Target, a PKD domain-containing protein from an Actinomycetes bacterium (possibly a single domain of it): MLRSPDDIARTARDSFIELLPRAQPSYQPANGALVNLPAIFAANEPTEVGPIYRTLSGYRVRITASAQWRWRFGDGQSLVTASPGGRYPNTSVRHTYLNARSRTVRLTTSWTGEFSVDGQGPFLIAGGPIRLGSSLAVKVRPATAQLIASN

Starting binder, a nanobody: DVQLVESGGGLVHPGGSLRLSCAASGRTSNIGVMGWFRQAPGKDREFVAAILQIGGPTYYADSVQGRFTISRDNDKNSVYLQMNSLKPEDTAVYYCAATRRLTSAFTEEIINYWGRGTQVTVSS

Here is the predicted structure of the unmutated complex.
Amino acid sequence: MLRSPDDIARTARDSFIELLPRAQPSYQPANGALVNLPAIFAANEPTEVGPIYRTLSGYRVRITASAQWRWRFGDGQSLVTASPGGRYPNTSVRHTYLNARSRTVRLTTSWTGEFSVDGQGPFLIAGGPIRLGSSLAVKVRPATAQLIASN
Amino acid sequence: DVQLVESGGGLVHPGGSLRLSCAASGRTSNIGVMGWFRQAPGKDREFVAAILQIGGPTYYADSVQGRFTISRDNDKNSVYLQMNSLKPEDTAVYYCAATRRLTSAFTEEIINYWGRGTQVTVSS
């Protein structure tokens, strides 16, 4: 006989929360983004965590999580992605700044979890997405006259 | 990506019985709870009964306890509501509902899938 479903679901949520990584965002070019040219961004965390397995009162519980990212680039622009981005040649997350100012990019990673009990499921982990914040200082340098003048 | 189709509604006299069916199709393995809500004219939709897909515990609204029985047939991906000793106040549109959550708290805000509803009329 299964223990209370609420107890299993609660424990699955606790395990899910404990396993979530923290983003370590970065950008390229590392010594400064250039005005009017794309900078490339990376969250440096996985799109998915798991599967991980727990035994809860004799039941086999399989837990997985998946992420979505919201990038706020510090210039009033934002972007939601299903990709964590990366380093060149991965340009899936990019942003172009129009003014040479130091910026703080604020990244929110939203984690959604699922779990299965003895192969039944997967069920949603309750409580909605877990949102974890991180930030990244971006230097934005002016482009030289040569880079702009020939256009 | 789950579809719920109700059947079995109709007109009965007070004291009569009726059996509602709800067939689920699609990704039914991810359903944690299935059950029934009802909405009488001019009233809010209210919980009637639920059955958990793990272990099979059942839950009922106080107004139907002892008169209604929820059950399931896993081979047919179906849930049933046996309604006995029907009263005029049981007149409503009955909706099959399902959630991807595994919980004893079967409330409207967690429902992922709704059926179209089936009319039950108990005529005095």
């Amino acid at each position: 006989m299964l223990r209370s479903p609420d107890d299993i679901a609660r424990t699955a949520r606790d395990s899910f929360i404990e396993l979530l990584p923290r983003a370590q965002p970065s950008y390229q070019p590392a010594n400064g983004a250039l005005v009017n040219l794309p900078a490339i961004f990376a969250a440096n965390e996985p799109t998915e965590v798991g599967p991980i397995y727990r035994t809860l009162s004799g039941y086999r519980v399989r837990i997985t999580a998946s992420a979505q990212w919201r990038w706020r680039f510090g210039d009033g622009q934002s972007l939601v992605t299903a990709s964590p981005g990366g380093r060149y040649p991965n340009t899936s997350v990019r942003h172009t700044y129009l003014n040479a100012r130091s910026r703080t990019v604020r990244l929110t990673t939203s984690w959604t979890g699922e779990f299965s009990v003895d192969g039944q499921g997967p069920f949603l982990i309750a409580g909605g997405p877990i949102r974890l914040g991180s930030s990244l200082a971006v230097k934005v340098r002016p482009a030289t006259a040569q880079l702009i003048a020939s256009n | 990506d789950v579809q719920l189709v109700e059947s079995g509604g109709g007109l009965v006299h007070p004291g009569g019985s009726l059996r509602l069916s709800c067939a689920a199709s699609g990704r039914t393995s991810n359903i944690g709870v299935m059950g029934w809500f009802r909405q009488a004219p001019g009233k809010d939709r209210e919980f009637v009964a639920a059955i958990l897909q793990i272990g099979g515990p059942t839950y009922y609204a106080d107004s139907v306890q002892g008169r209604f029985t929820i059950s399931r047939d896993n081979d047919k991906n179906s849930v049933y509501l046996q309604m006995n000793s029907l009263k005029p106040e049981d007149t409503a549109v009955y909706y099959c509902a399902a959630t991807r959550r595994l919980t004893s708290a079967f409330t409207e805000e967690i429902i992922n899938y709704w059926g179209r509803g089936t009319q039950v009329t108990v005529s005095s």

The target site comprises helical residues Pro5, Asp6 and Ala9, strand residues Tyr59, Glu114, Phe115 and Val117, and a loop from Gln120 to Ala126. Numbering runs sequentially along each chain, without an antibody scheme. All structures and effects here are computed, and none is confirmed by experiment.

The starting design is the initial reference. Each variant is built on the reference and replaces it only if it ranks higher.

Leu102 to Phe, in CDR3, is predicted to perform far worse than the reference. The leucine rests against target Pro5, Phe115 and Phe123, whereas the variant cannot be placed reliably on the target. A rigid ring may fit poorly among these nonpolar side chains, but that remains an inference.

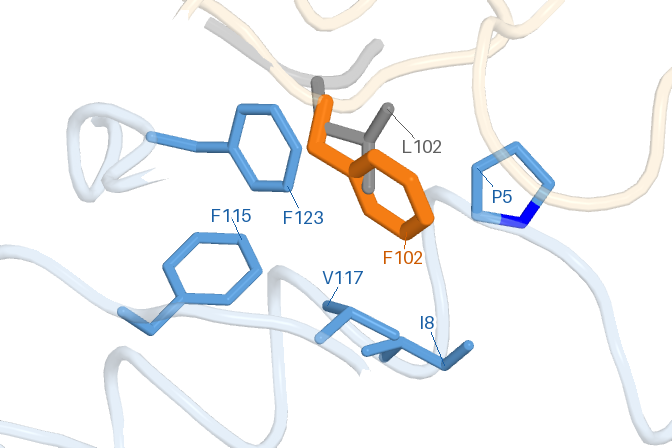
Leu102 to Phe near target Pro5, Phe115 and Phe123, with the old side chain gray, the new one orange and target residues blue. Here and below, any dashes link polar atoms that lie close in one sampled model; some don't hold up in repeat predictions, and the text doesn't count them.

Arg100 to Leu, also in CDR3, is estimated to diminish binding. The arginine forms a salt bridge with target Glu114, and both lies against target Leu124 and hydrogen bonds to it, backbone to backbone. The variant's position is uncertain, but leucine has no charge to offer Glu114, which plausibly accounts for the loss.

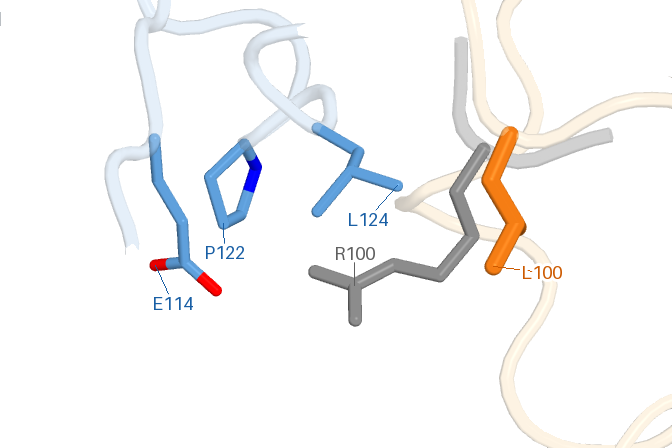
Arg100 to Leu beside target Glu114, Pro122 and Leu124.

For Ser29 to Phe with Asn30 to Ser, both in CDR1, the computed result is a large loss. In the reference, Ser29 hydrogen bonds to the backbone of target Gly121 through both its main chain and its side chain, while Asn30 only grazes target Gly121, Pro122 and Phe123. No dependable binding geometry emerges for the variant. Losing the serine hydroxyl could matter, though this pair cannot separate the edits.

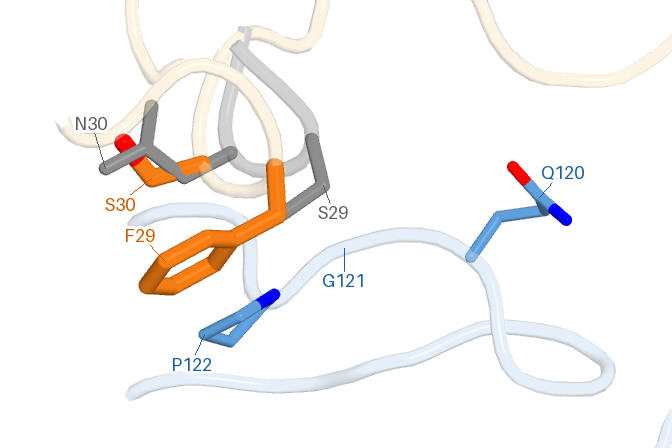
Ser29 to Phe and Asn30 to Ser near target Gln120, Gly121 and Pro122.

Ser29 to Gly with Ser104 to Arg presumably makes the binder inferior to the reference, going by the prediction. The serines hydrogen bond to target Gly121 and Asp6, respectively, and the edited binder has no well-defined placement. Arginine could in principle pair with Asp6, but any such benefit fails to carry the combination.

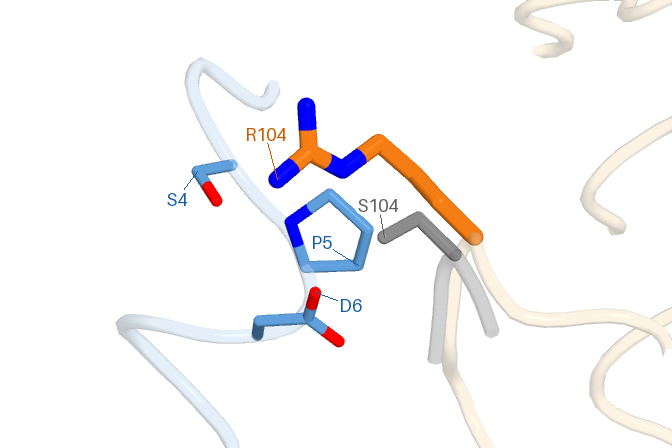
Ser104 to Arg beside target Ser4, Pro5 and Asp6.

The Arg101 to Tyr variant is expected to bind more strongly. The arginine leans on target Ala126 and has no salt bridge. Tyrosine extends across target Leu124, Ile125 and Ala126, and a broad ring likely suits this nonpolar stretch better than a charged chain does. Binder Pro57 also comes into contact with target Pro5. This variant becomes the reference.

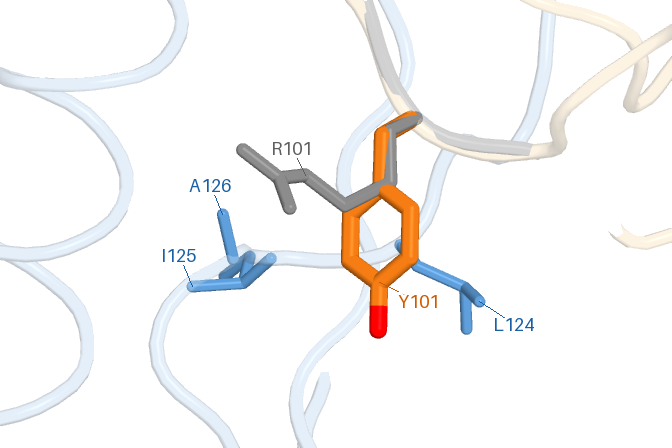
Arg101 to Tyr along target Leu124, Ile125 and Ala126.

Arg100 to Ser performs worse than the new reference in the model. Serine keeps the backbone hydrogen bond and the packing with target Leu124, but the salt bridge to target Glu114 disappears. Like the leucine result, this points to the value of a positive charge here.

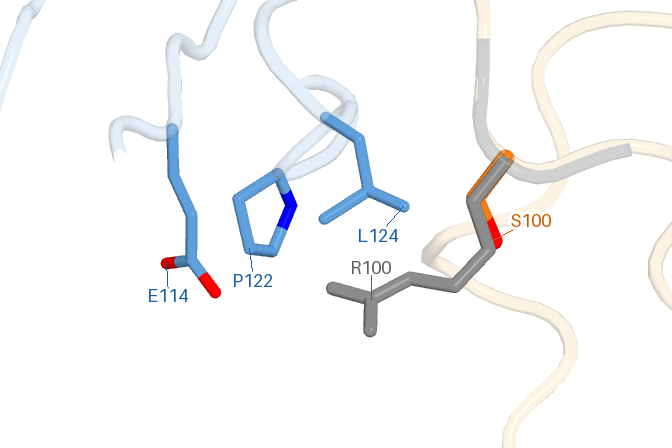
Arg100 to Ser beside target Glu114, Pro122 and Leu124.

Asn30 to Ser, on its own, is estimated to leave binding about the same. Asparagine sits against target Pro122 in this reference, while serine only brushes Gly121 to Phe123, and binder Leu102 loses touch with target Phe123. The edit is not kept. Its neutrality suggests that Ser29 to Phe drove the earlier large loss, although the background differs.

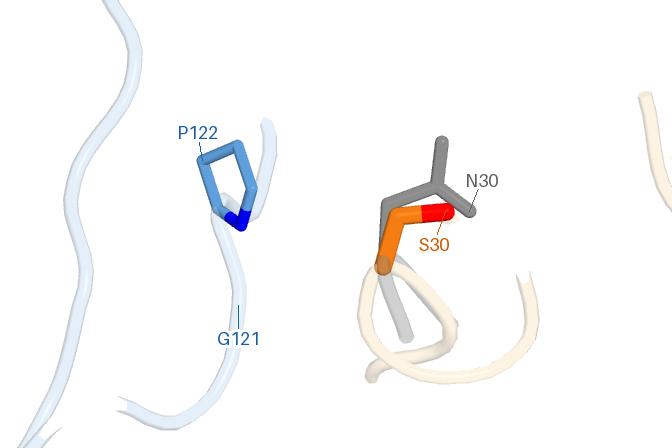
Asn30 to Ser near target Gly121 and Pro122.

For Ile54 to Leu with Ser104 to Pro, the prediction is a loss relative to the reference. Ile54, in CDR2, contacts target Pro5, Tyr59, Val117, Gln120 and Phe123, and the differently branched leucine retains only Val117 and Gln120. Proline has neither a hydroxyl nor a backbone NH, so it rests on target Asp6 without the serine's hydrogen bonds. Binder Thr103 loses its bond to Asp6 too. Either edit could be responsible.

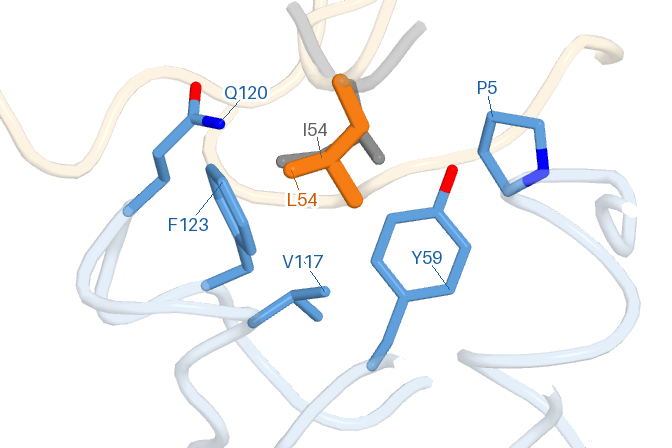
Ile54 to Leu among target Pro5, Tyr59, Val117, Gln120 and Phe123.

Leu52 to Phe with Asn112 to His makes the binder superior to the reference, as modelled. In CDR2, phenylalanine meets target Pro5 just as leucine does, and aromatic rings often stack well on proline. In CDR3, Asn112 has no lasting target contact, while histidine lightly touches target Leu124. Binder Leu102 again parts from target Phe123. These modest shifts do not establish which edit helps, and both join Tyr101 in the new reference.

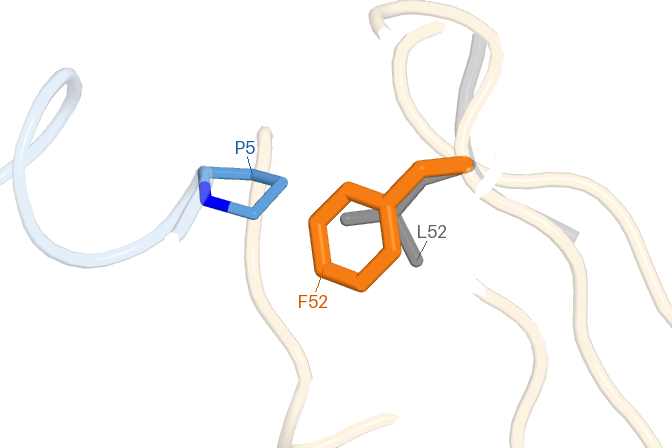
Leu52 to Phe beside target Pro5.

The variant combining Ser29 to Gly and Tyr101 to Val is expected to bind more weakly. Gly29 lacks the serine's hydrogen bonds and merely skims target Gly121 and Phe123. Val101 reaches target Ala126 but not Leu124, both of which the tyrosine covers. Binder Leu102 regains target Phe123, while binder Thr103 loses its bond to target Asp6. Both edits loosen the hold on the target loop, so their shares are unknown.

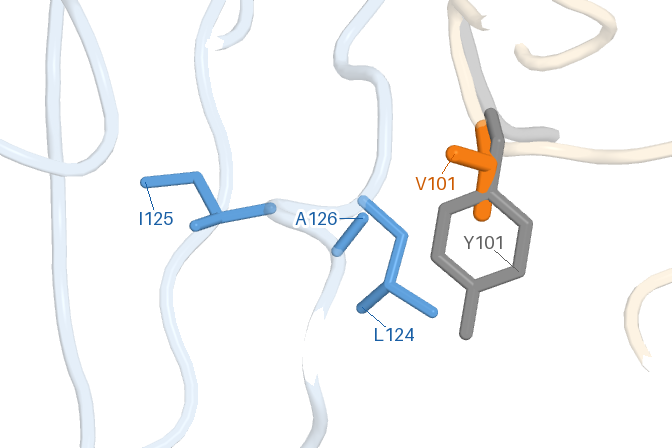
Tyr101 to Val along target Leu124, Ile125 and Ala126.

Asn30 to Val with Pro57 to Arg performs on par with the reference in the prediction. Valine, like asparagine, stays at the fringe of target Gly121 to Phe123. Arg57 gives up the proline's contact with target Pro5 and only grazes Ser4. Binder Arg100 gains a hydrogen bond to the backbone of target Pro122, while binder Thr103 loses its bond to target Asp6. The changes may offset one another, and neither edit is kept.

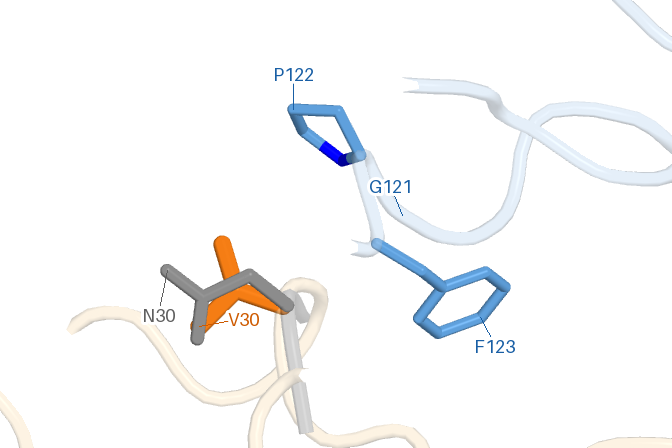
Asn30 to Val near target Gly121, Pro122 and Phe123.

Tyr101 to Ile is estimated to weaken binding. Isoleucine still meets target Leu124 and Ala126, so nonpolar contact alone seems insufficient, and the tyrosine's flat ring may cover them better. The bond from binder Thr103 to target Asp6 also goes, but the preceding variant loses it without a net penalty. The contacts explain this result only partly.

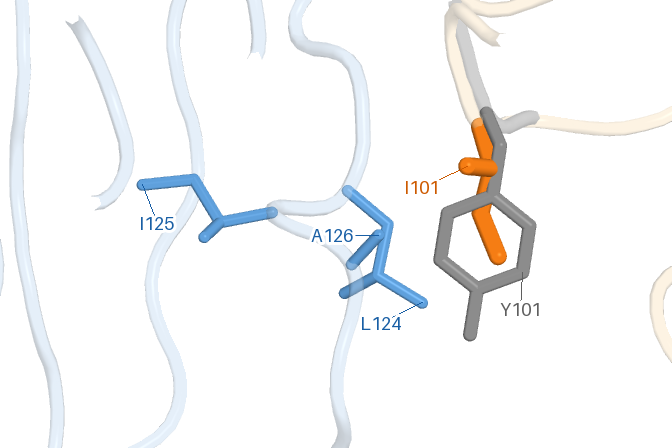
Tyr101 to Ile along target Leu124, Ile125 and Ala126.

For Ile31 to Val with Arg100 to Tyr, the modelled result is a large loss. Position 31, in CDR1, has only marginal contact with target Phe123 either way. Tyr100 preserves the backbone bond and packing with target Leu124 but cannot form the salt bridge to target Glu114. Binder Ser29 loses its side-chain bond to target Gly121, while binder Asn30 gains a bond to the backbone of target Pro122. The missing charge fits the other results at position 100, though Val31 may contribute.

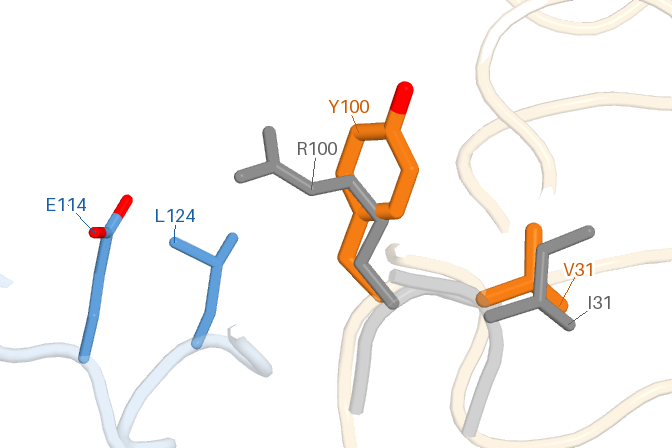
Arg100 to Tyr and Ile31 to Val, with target Glu114 and Leu124.

Phe52 to Glu leaves the binder inferior to the reference in the computation. Glutamate still touches target Pro5, but it brings a negative charge close to target Asp6. Binder Gln53 picks up a hydrogen bond to target Gln120 and contact with Phe123, which apparently cannot make up for the likely repulsion and the lost ring.

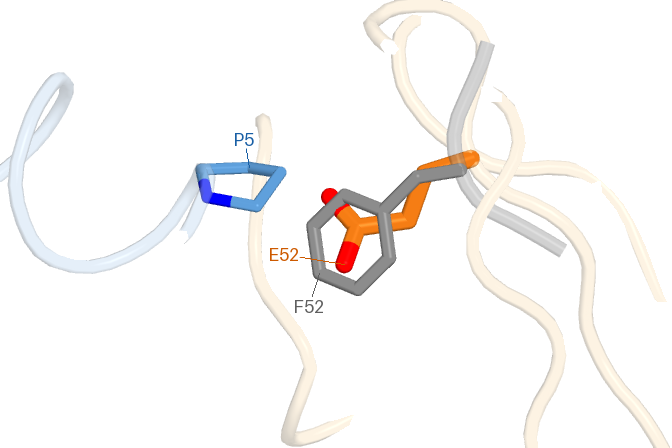
Phe52 to Glu beside target Pro5.

All told, Pro57 to Phe with Leu102 to Phe is predicted to bind more weakly. Phe57 keeps the proline's contact with target Pro5. Phe102 adds target Ile8 and Phe123 to the leucine's Pro5 and Phe115, yet binder Ser29 loses its side-chain bond to target Gly121. The larger ring may displace the binder slightly, consistent with its poor showing alone, but Phe57 could share the blame.

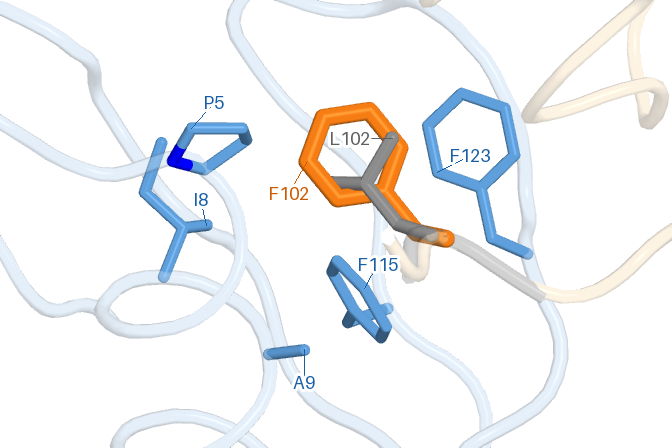
Leu102 to Phe among target Pro5, Ile8, Ala9, Phe115 and Phe123.

The best design carries Leu52 to Phe, Arg101 to Tyr and Asn112 to His. It is predicted to bind far better than the start, with moderate confidence in the modelled interface.

Final sequence: DVQLVESGGGLVHPGGSLRLSCAASGRTSNIGVMGWFRQAPGKDREFVAAIFQIGGPTYYADSVQGRFTISRDNDKNSVYLQMNSLKPEDTAVYYCAATRYLTSAFTEEIIHYWGRGTQVTVSS

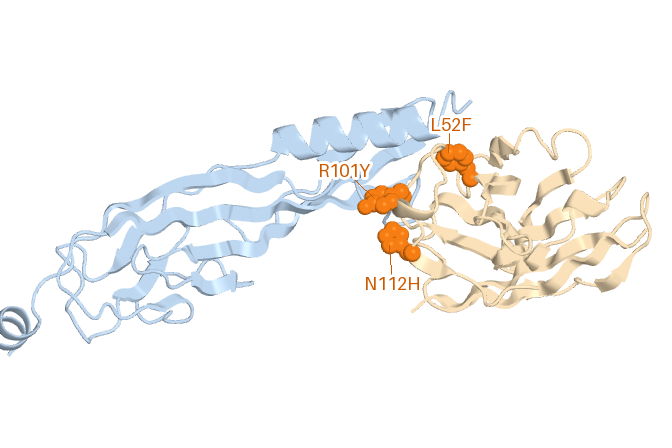
The final complex, with the target pale blue, the binder pale orange and side chains that differ from the start as orange spheres.

Along the target loop, the predictions favor a binder with arginine at 100, pairing with target Glu114 while its backbone bonds to Leu124, and tyrosine at 101, covering target Leu124 and Ala126. They also favor leucine at 102, against target Pro5 and Phe115. Phe52 over target Pro5 and His112 near target Leu124 are supported as a pair.

On evidence from combined edits, the predictions also favor keeping Ile54 against target Val117, Gln120 and Phe123, and small hydroxyl-bearing residues at the polar contacts: Ser29 for target Gly121, and Ser104, alongside the unedited Thr103, for target Asp6. Binder position 30 appears tolerant. They disfavor an uncharged residue at 100, a branched aliphatic in place of Tyr101, phenylalanine at 102, and an acidic side chain at 52, near target Asp6.